# Nanobody substitutions at the surface of a bacterial mRNA-degrading endonuclease

The target is a bacterial endonuclease that degrades mRNA, and the binder is a 120-residue nanobody (VHH).

Target sequence: MVAKPKYIPARGDIVKFDFDPTLGREQAGYRPALIVTSKGFNRATGLALVCPITSKVKGFNLEVILPDGLNTTGVILAFQVKTVDWVERQIKYVESLPLEVMDEVAAKLHALID

Starting nanobody: QVQLVESGGGLVQAGGSLRLSCAASGSNYDFSSMGWYRQAPGKQREVVATSLSDGFTLYADSVKGRFTISRDNDKNTVDLQMNNLKPEDTADYYCRALYTPGEYEIESYWGQGTQVTVSS

The two are predicted to dock like this:
């Protein structure tokens, strides 16, 4: 079977995918997240590190507020980085972050490691 | 057709060891990654360990220090040495290979799985 061209997540991409299969009061549909690992790593491993994006702002220092003018609204939760098998999930590209915002996210992720 | 065949599963007492083996056949592909996933009853399938063709390895936090992945690119085989096994390691273990022939082409292949049961 010939595979169709497949989107490969790249650092700085905002994507949507179905997080945990939660049954609950709120809609579980595709939710936004930021890709933080490089395209080369993501392609080679089939994995990616992602930061969730939420509309529920708590004001913690490790949140990065998305700038006005993007299709995605809310805050990036750099503290809640997680590993996702993006090959097996139905991941959908939304948009790419401006470099300035991605630099802020990277700085906060480095603070977690250092 | 690419086929991944696992072996080495079984029943073992806690603290024991098992070695899983997986061989890819039906192609001469240079897989970008080969690795192991597991699925315990009632849980989602999770990555255990993966090995890239250049020797880079990744491990789930829960298995670091206990499991060792090794890969032979010429034979298209990947093994998982599992030491100090715990009851929570009980799961179906699946071999996975990823073939990336072009920048936008990704093919994922799975074995049929091998059962590992760790009794307390």
């Amino acid at each position: 079977m010939v595979a169709k061209p497949k989107y490969i997540p790249a650092r700085g991409d905002i994507v949507k995918f179905d997080f945990d299969p939660t049954l609950g009061r709120e809609q579980a549909g595709y939710r936004p997240a930021l890709i933080v690992t490089s395209k080369g790593f993501n392609r080679a491993t089939g994995l990616a590190l992602v930061c969730p994006i939420t509309s529920k702002v708590k004001g913690f220092n490790l949140e990065v507020i998305l700038p006005d003018g993007l299709n995605t609204t809310g805050v990036i939760l750099a503290f809640q980085v997680k590993t996702v098998d993006w090959v097996e999930r139905q991941i959908k590209y939304v948009e790419s972050l401006p470099l300035e915002v991605m630099d802020e996210v990277a700085a906060k992720l480095h603070a977690l490691i250092d | 057709q690419v086929q991944l065949v696992e072996s080495g599963g079984g029943l073992v007492q806690a603290g024991g060891s098992l070695r899983l083996s997986c061989a890819a056949s039906g192609s001469n592909y240079d897989f970008s990654s080969m690795g192991w996933y597991r699925q315990a009853p009632g849980k989602q399938r999770e990555v255990v360990a993966t090995s890239l063709s250049d020797g880079f390895t990744l491990y789930a936090d829960s298995v670091k220090g206990r499991f060792t992945i090794s890969r032979d690119n010429d034979k298209n085989t990947v093994d998982l040495q599992m030491n100090n096994l715990k009851p929570e390691d009980t799961a179906d273990y699946y071999c996975r290979a990823l073939y990336t022939p072009g920048e936008y082409e990704i093919e994922s292949y799975w074995g049929q799985g091998t059962q590992v049961t760790v009794s307390s």

The site on the target includes the N-terminal loop (M1 to I8), a largely helical stretch (K39 to G46), the strand residues L47 and D85, and the loop from W86 to R89. Numbering is sequential along each chain and follows no antibody scheme. All structures and binding effects are computed predictions, with no experimental measurement behind them. Each step makes substitutions in the working design, the best one so far, and is compared with it.

## CDR contacts around the target helix

Step 1. L58→I + Y104→N is flagged as a predicted affinity gain. The starting nanobody cannot be placed reliably on the target, whereas the variant can. In CDR2, I58 rests against target F41, T45 and L47. In CDR3, N104 lies on target P5, hydrogen-bonds to target K39 and pairs its backbone with that of target K6. Either the nonpolar patch or the hydrogen bonds could settle the complex, and both substitutions enter the working design.

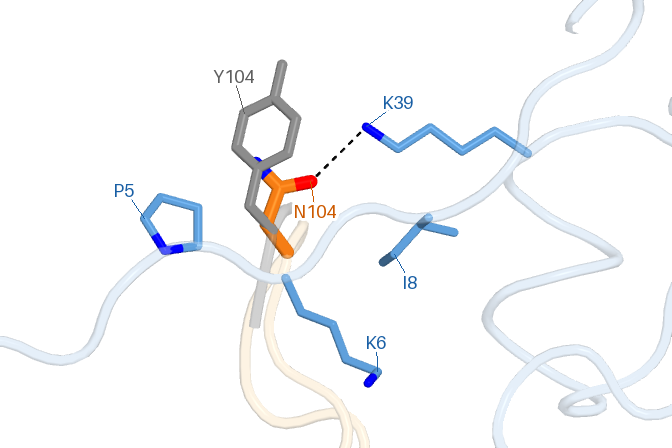
Y104→N near target P5, K6, I8 and K39, with the old side chain gray, the new one orange and target residues blue. These views use one predicted model apiece and draw its polar contacts as dashes; a bond that most other predictions lack is treated as absent in the text.

Step 2. S33→Q + L52→F is likely to be highly detrimental to binding and is discarded. In the working design, S33 of CDR1 hydrogen-bonds to the backbone of target A44, and L52 of CDR2 lies against target A44 and T45. The variant has no dependable placement, perhaps because larger side chains cannot fit so close to the helix.

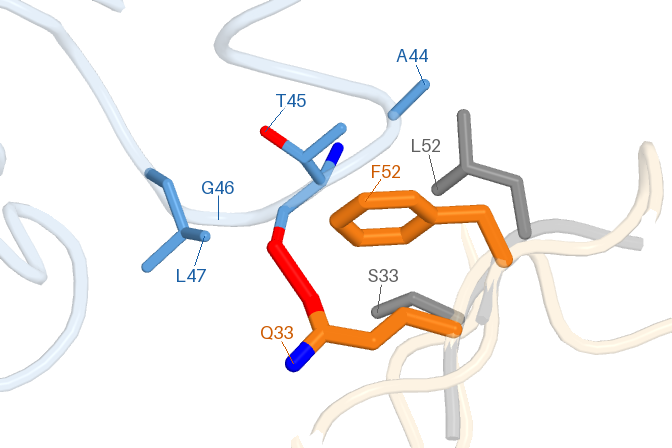
S33→Q + L52→F beside target A44, T45, G46 and L47.

Step 3. According to the structural model, S33→I + N104→Y greatly decreases binding. Isoleucine lacks the hydroxyl with which S33 can bond to target A44, and the restored tyrosine replaces an asparagine that engages target P5, K6 and K39. Either change could explain why a clear binding mode disappears, and neither is kept.

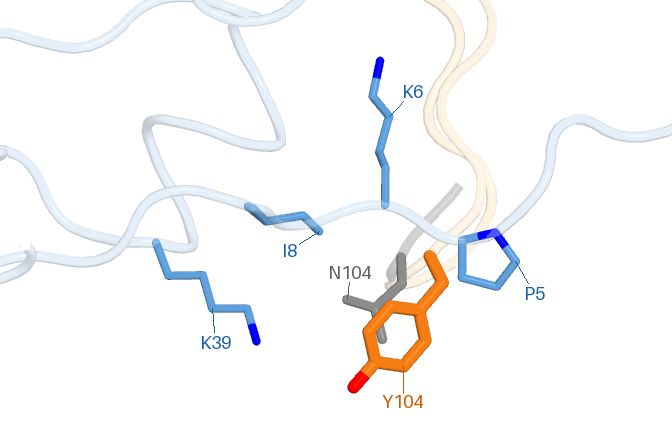
N104→Y with target P5, K6, I8 and K39.

Step 4. The complex bearing S32→Y + I58→T is predicted to be far looser than that of the working design, which stands. Binder S32 touches target A44 and bonds to its backbone, a close approach that tyrosine may obstruct. Threonine brings a smaller, more polar group to where I58 meets target F41, T45 and L47. The variant's geometry is too uncertain to separate these effects.

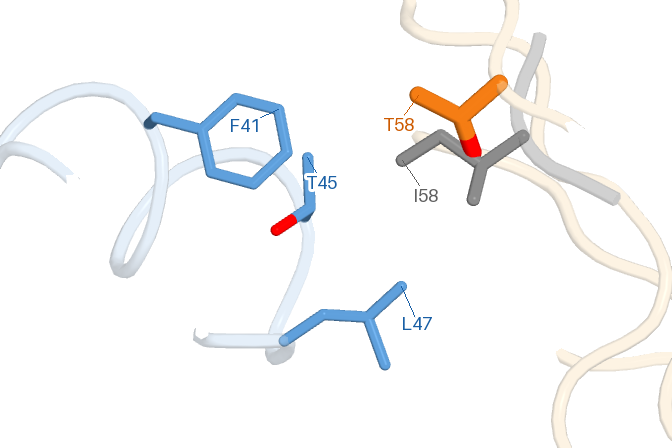
I58→T with target F41, T45 and L47.

Step 5. The predicted affinity for L98→N + G102→N is improved, and both substitutions are carried forward. Binder L98 only grazes target R43 to G46, whereas N98 hydrogen-bonds to the backbone of target T45. Position 102 trades a backbone hydrogen bond to target R43 for a faint touch.

Elsewhere, binder I106 gains contact with target P5 and R43, and binder E107 with target K4. Binder V47 and I58 leave target L47, and I58 also leaves target T45. The gain may reflect a shift of the interface toward CDR3.

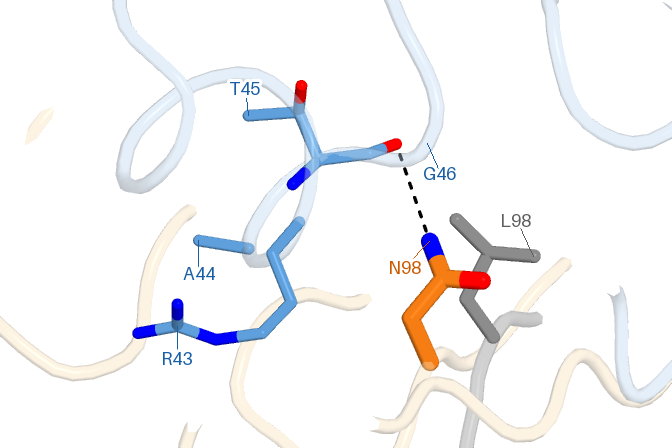
L98→N alongside target R43, A44, T45 and G46.

## CDR3 and neighboring loops across the site

Step 6. Introducing T100→L + Y109→D gives a steep decline in predicted binding, with no well-defined complex, and the pair is dropped. Binder T100 sits against target R43, and binder Y109 against target V2. Leucine may crowd the arginine, while a charged aspartate is a poor partner for valine.

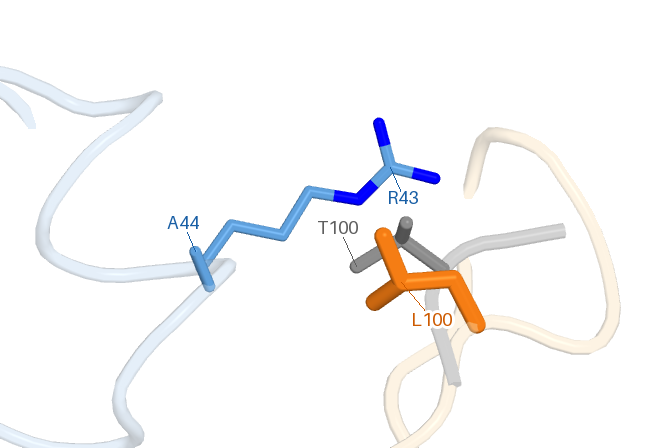
T100→L next to target R43 and A44.

Step 7. L52→W + R96→P is flagged as a large predicted affinity loss and is rejected. Tryptophan adds bulk where L52 meets target T45. Proline removes the salt bridge from binder R96 to target D85 and may distort the base of CDR3. No reliable arrangement emerges to show which matters more.

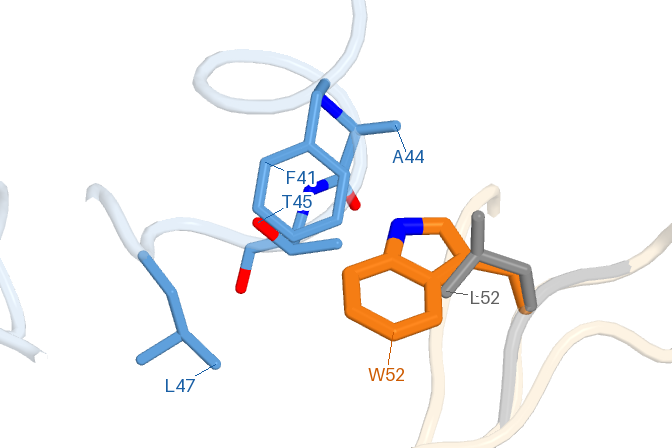
L52→W laid onto the working design's pose, near target F41, A44, T45 and L47.

Step 8. N104→G + Y109→I is expected to be strongly detrimental to binding. Glycine has no side chain to offer target K39, the hydrogen-bond partner of N104, and may make the loop more mobile. Isoleucine remains hydrophobic but lacks the broad ring of Y109, which contacts target V2. The variant cannot be positioned with confidence and is set aside.

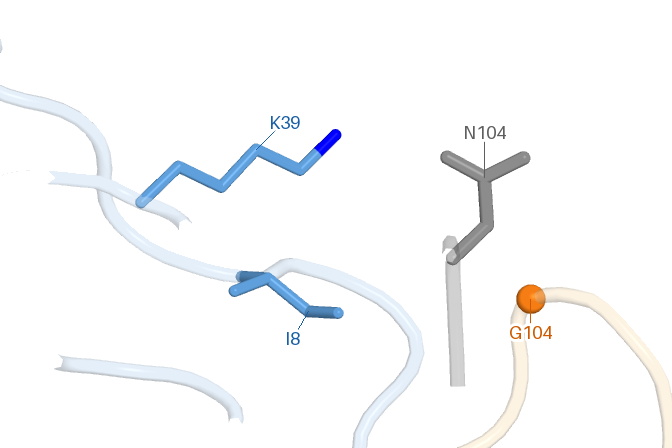
N104→G superimposed on the working design's pose, with target I8 and K39.

Step 9. In the model, N102→S + I106→F decreases binding, so it is not adopted. Position 102 brushes target R43 with either side chain. F106 keeps the contacts of I106 with target P5, R43, W86 and V87 and adds target G46, but binder W110 loses its packing and hydrogen bond with target E88. The rigid phenyl ring may gain local contact at the expense of the neighboring framework.

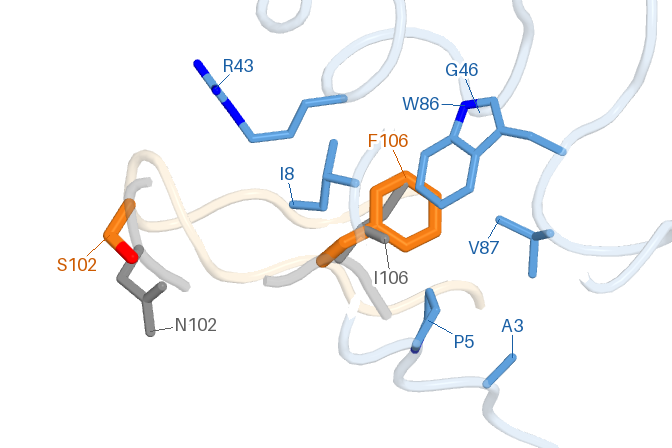
N102→S + I106→F among target P5, R43, G46, W86 and V87.

Step 10. With S33→R + E107→D, the modelled complex is much looser, and the working design is retained. Arginine is far larger than the serine that bonds to target A44. Aspartate preserves the charge of E107 but may be too short to keep its salt bridge and packing with target K4. The variant's own contacts are unresolved.

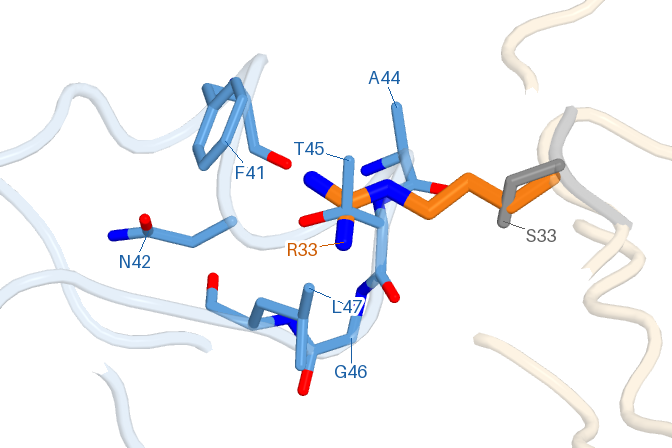
S33→R overlaid on the working design's pose, near target F41, A44, T45 and L47.

Step 11. Computed affinity for L52→K + N98→D is severely compromised, and the pair is discarded. Both original residues contact target T45, L52 by packing and N98 by a hydrogen bond to its backbone. Lysine puts a charge into a packing contact, and aspartate cannot donate a hydrogen bond as asparagine can. Either might account for the lack of a credible complex.

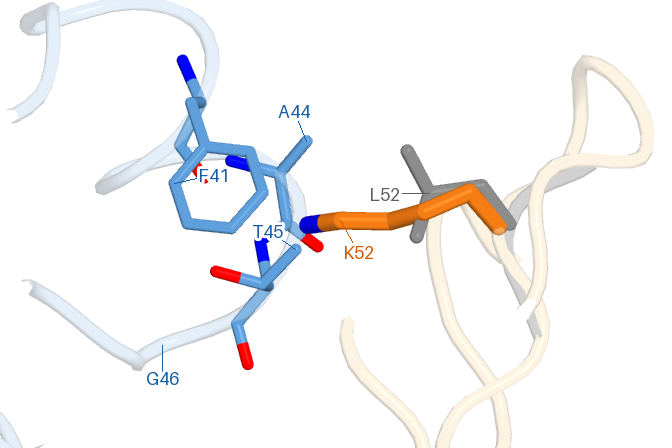
L52→K placed on the working design's pose, with target F41, A44, T45 and G46.

Step 12. Introducing R96→H + E103→W brings a sharp fall in predicted binding and leaves the nanobody's orientation uncertain. Histidine, shorter and mostly neutral, is unlikely to preserve the salt bridge to target D85. Binder E103 bonds to target R43 through its backbone, so any harm from tryptophan may come from bulk or lost charge. Neither substitution is retained.

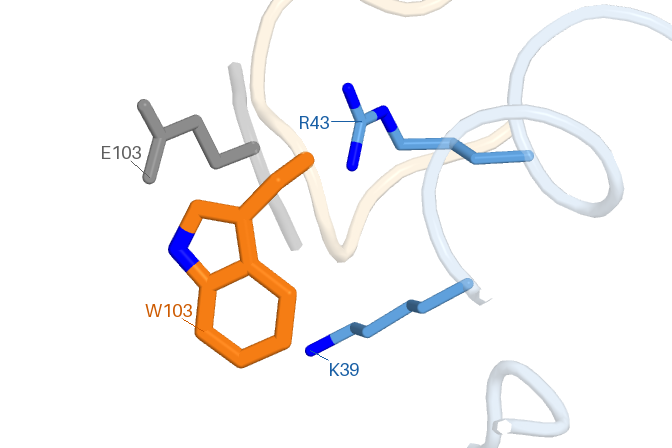
E103→W laid onto the working design's pose, beside target K39 and R43.

Step 13. T50→G + Y109→W is flagged as a predicted loss of affinity and is not kept. Glycine gives up a marginal contact between binder T50 and target L47, while W109 lies on target V2 as the tyrosine does. These small differences do not explain the decline.

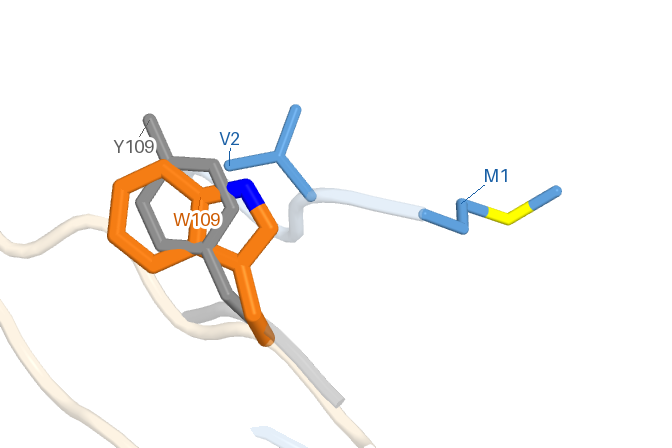
Y109→W with target M1 and V2.

## The two flanks of CDR3 and adjacent contacts

Step 14. I106→V + S108→R is likely to be very damaging to binding and is dropped. Valine offers less surface to target P5, R43, W86 and V87. Binder S108 pairs with target A3 backbone to backbone, a bond that arginine could in principle keep, although its size and charge may interfere. The model finds no convincing fit for the variant.

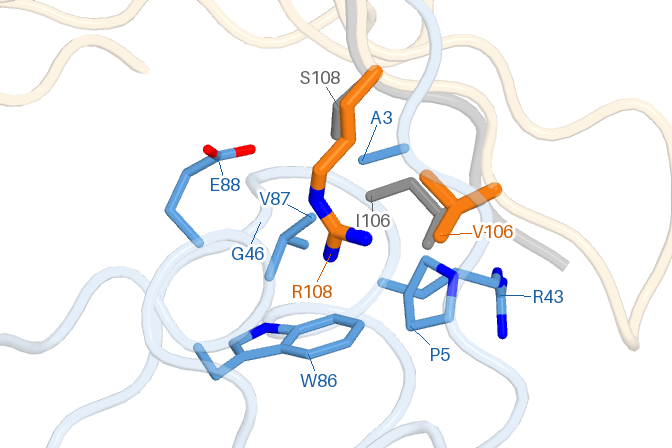
I106→V + S108→R overlaid on the working design's pose, with target A3, P5, R43, W86 and V87.

Step 15. According to the model, R96→H + E105→A markedly decreases binding and yields no trustworthy placement, so the working design stands. Binder E105 only skims target I8 and R43. Loss of the salt bridge to target D85, as in step 12, is therefore the more obvious suspect, though histidine is not tested alone.

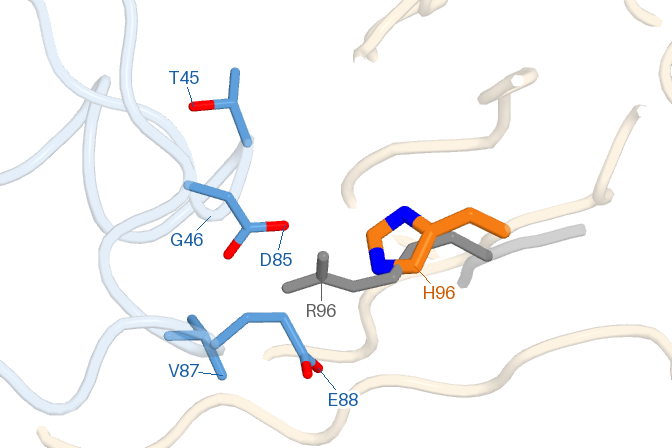
R96→H near target T45, G46, D85, V87 and E88.

Step 16. The complex bearing N98→I + I106→M is predicted to be far tighter, and this variant becomes the working design. I98 exchanges the hydrogen bond to target T45 for packing against target A44 and T45. M106 meets the same target residues as I106, namely P5, R43, W86 and V87. The gain comes even though binder Y37 loses its hydrogen bond and packing with target D85.

Isoleucine, branched near the backbone, may fill space at position 98 that the original leucine did not, and flexible methionine may adapt better to its pocket. Their separate contributions are unknown.

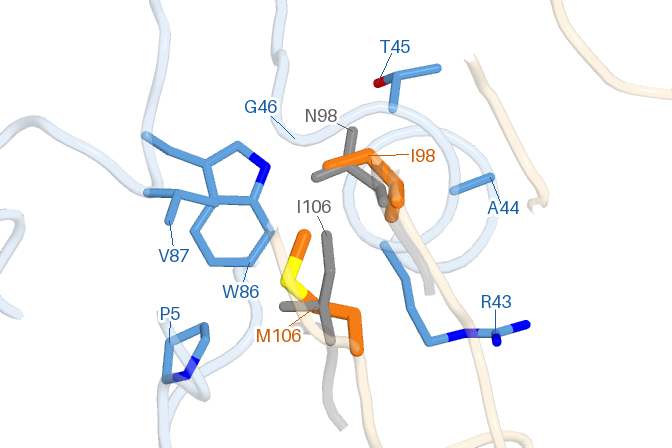
N98→I + I106→M among target P5, R43, A44, T45, W86 and V87.

Step 17. Predicted affinity for S32→L + R96→Y is heavily compromised, and the pair is rejected. Leucine removes the small hydroxyl side chain next to target A44, and tyrosine cannot form a salt bridge with target D85. Losing two polar anchors together may be why no clear binding mode remains.

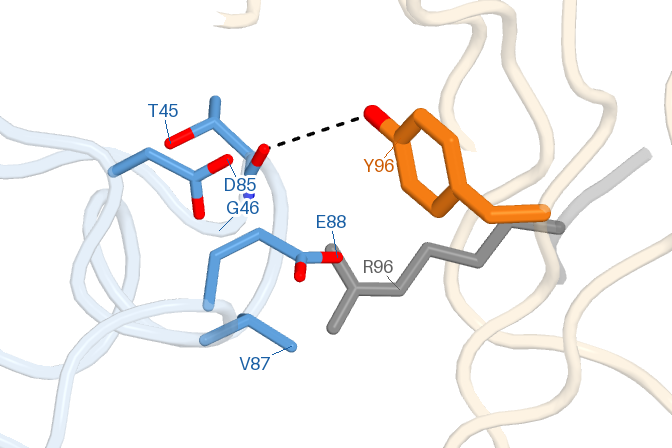
R96→Y with target T45, G46, D85, V87 and E88.

Step 18. Introducing R96→I + S108→W lowers predicted binding, and neither substitution is adopted. I96 has no stable target contact in place of the salt bridge to target D85. W108 keeps the backbone bond to target A3 and adds packing against target V87 and E88. Binder R45 forms a salt bridge with target E88 as binder W110 loses hold of it, and binder I58 regains target L47. The new contacts apparently fall short of compensating.

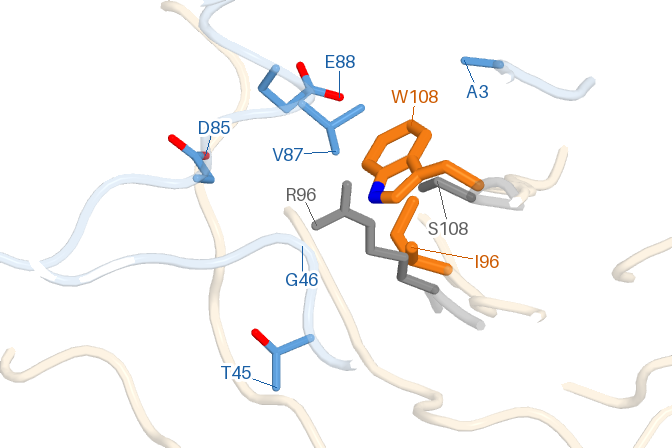
R96→I + S108→W near target A3, D85, V87 and E88.

Step 19. L52→R + S108→Q is flagged as a large loss of predicted affinity and is discarded. R52 still lies against target T45. Q108 retains the bond to target A3, touches target V87 and hydrogen-bonds to target E88. Binder Y37 regains target D85 and binder I58 regains target L47, but hydrogen bonds from binder Q44 to target R89 and from binder W110 to target E88 vanish. Competition for target E88 or the new charge at position 52 may contribute, but the contacts do not explain the size of the loss.

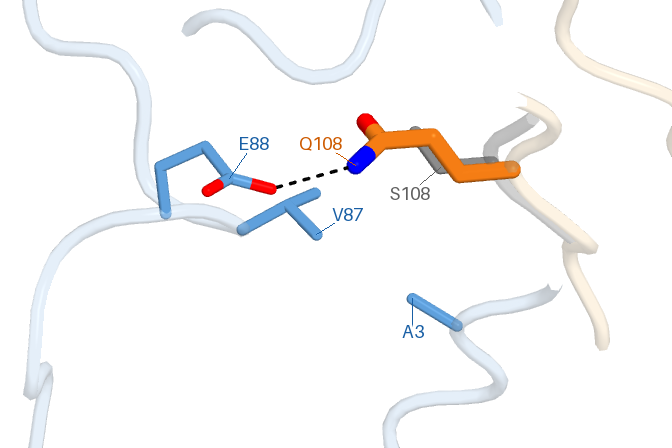
S108→Q beside target A3, V87 and E88.

## The whole interface

The best design is that of step 16, which differs from the start by L58→I + L98→I + G102→N + Y104→N + I106→M. It is predicted to bind far better than the starting nanobody, and its interface is modelled with moderate confidence.

Final nanobody: QVQLVESGGGLVQAGGSLRLSCAASGSNYDFSSMGWYRQAPGKQREVVATSLSDGFTIYADSVKGRFTISRDNDKNTVDLQMNNLKPEDTADYYCRAIYTPNENEMESYWGQGTQVTVSS

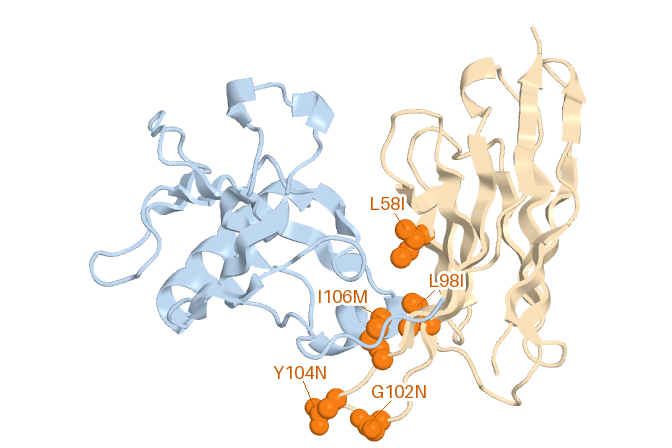
The final complex, with the target pale blue, the binder pale orange and side chains that differ from the start as orange spheres.

Around the target helix, the predictions favor small hydrogen-bonding side chains surrounded by medium-sized aliphatic ones. Binder S32 and S33 bond to the backbone of target A44, while binder L52, I58 and I98 together cover target F41, A44 and T45. Target R43 is met by binder T100 and the backbones of N102 and E103, and target K39 by the polar binder residue N104.

Across the rest of the site, they favor a flexible hydrophobic residue at binder position 106, between target P5, R43, W86 and V87. Long charged side chains pair binder R96 with target D85 and binder E107 with target K4. Binder S108 and Y109 follow target A3 and V2, and the binder's framework residues W110 and Q44 hydrogen-bond to target E88 and R89.

The predictions disfavor bulk at binder positions 32 and 33, aromatic or positive residues at 52, and replacement of R96 or Y109. Larger residues at 108 also fare poorly, even when they add contacts. Because every step changes two residues, these preferences for individual positions remain inferences.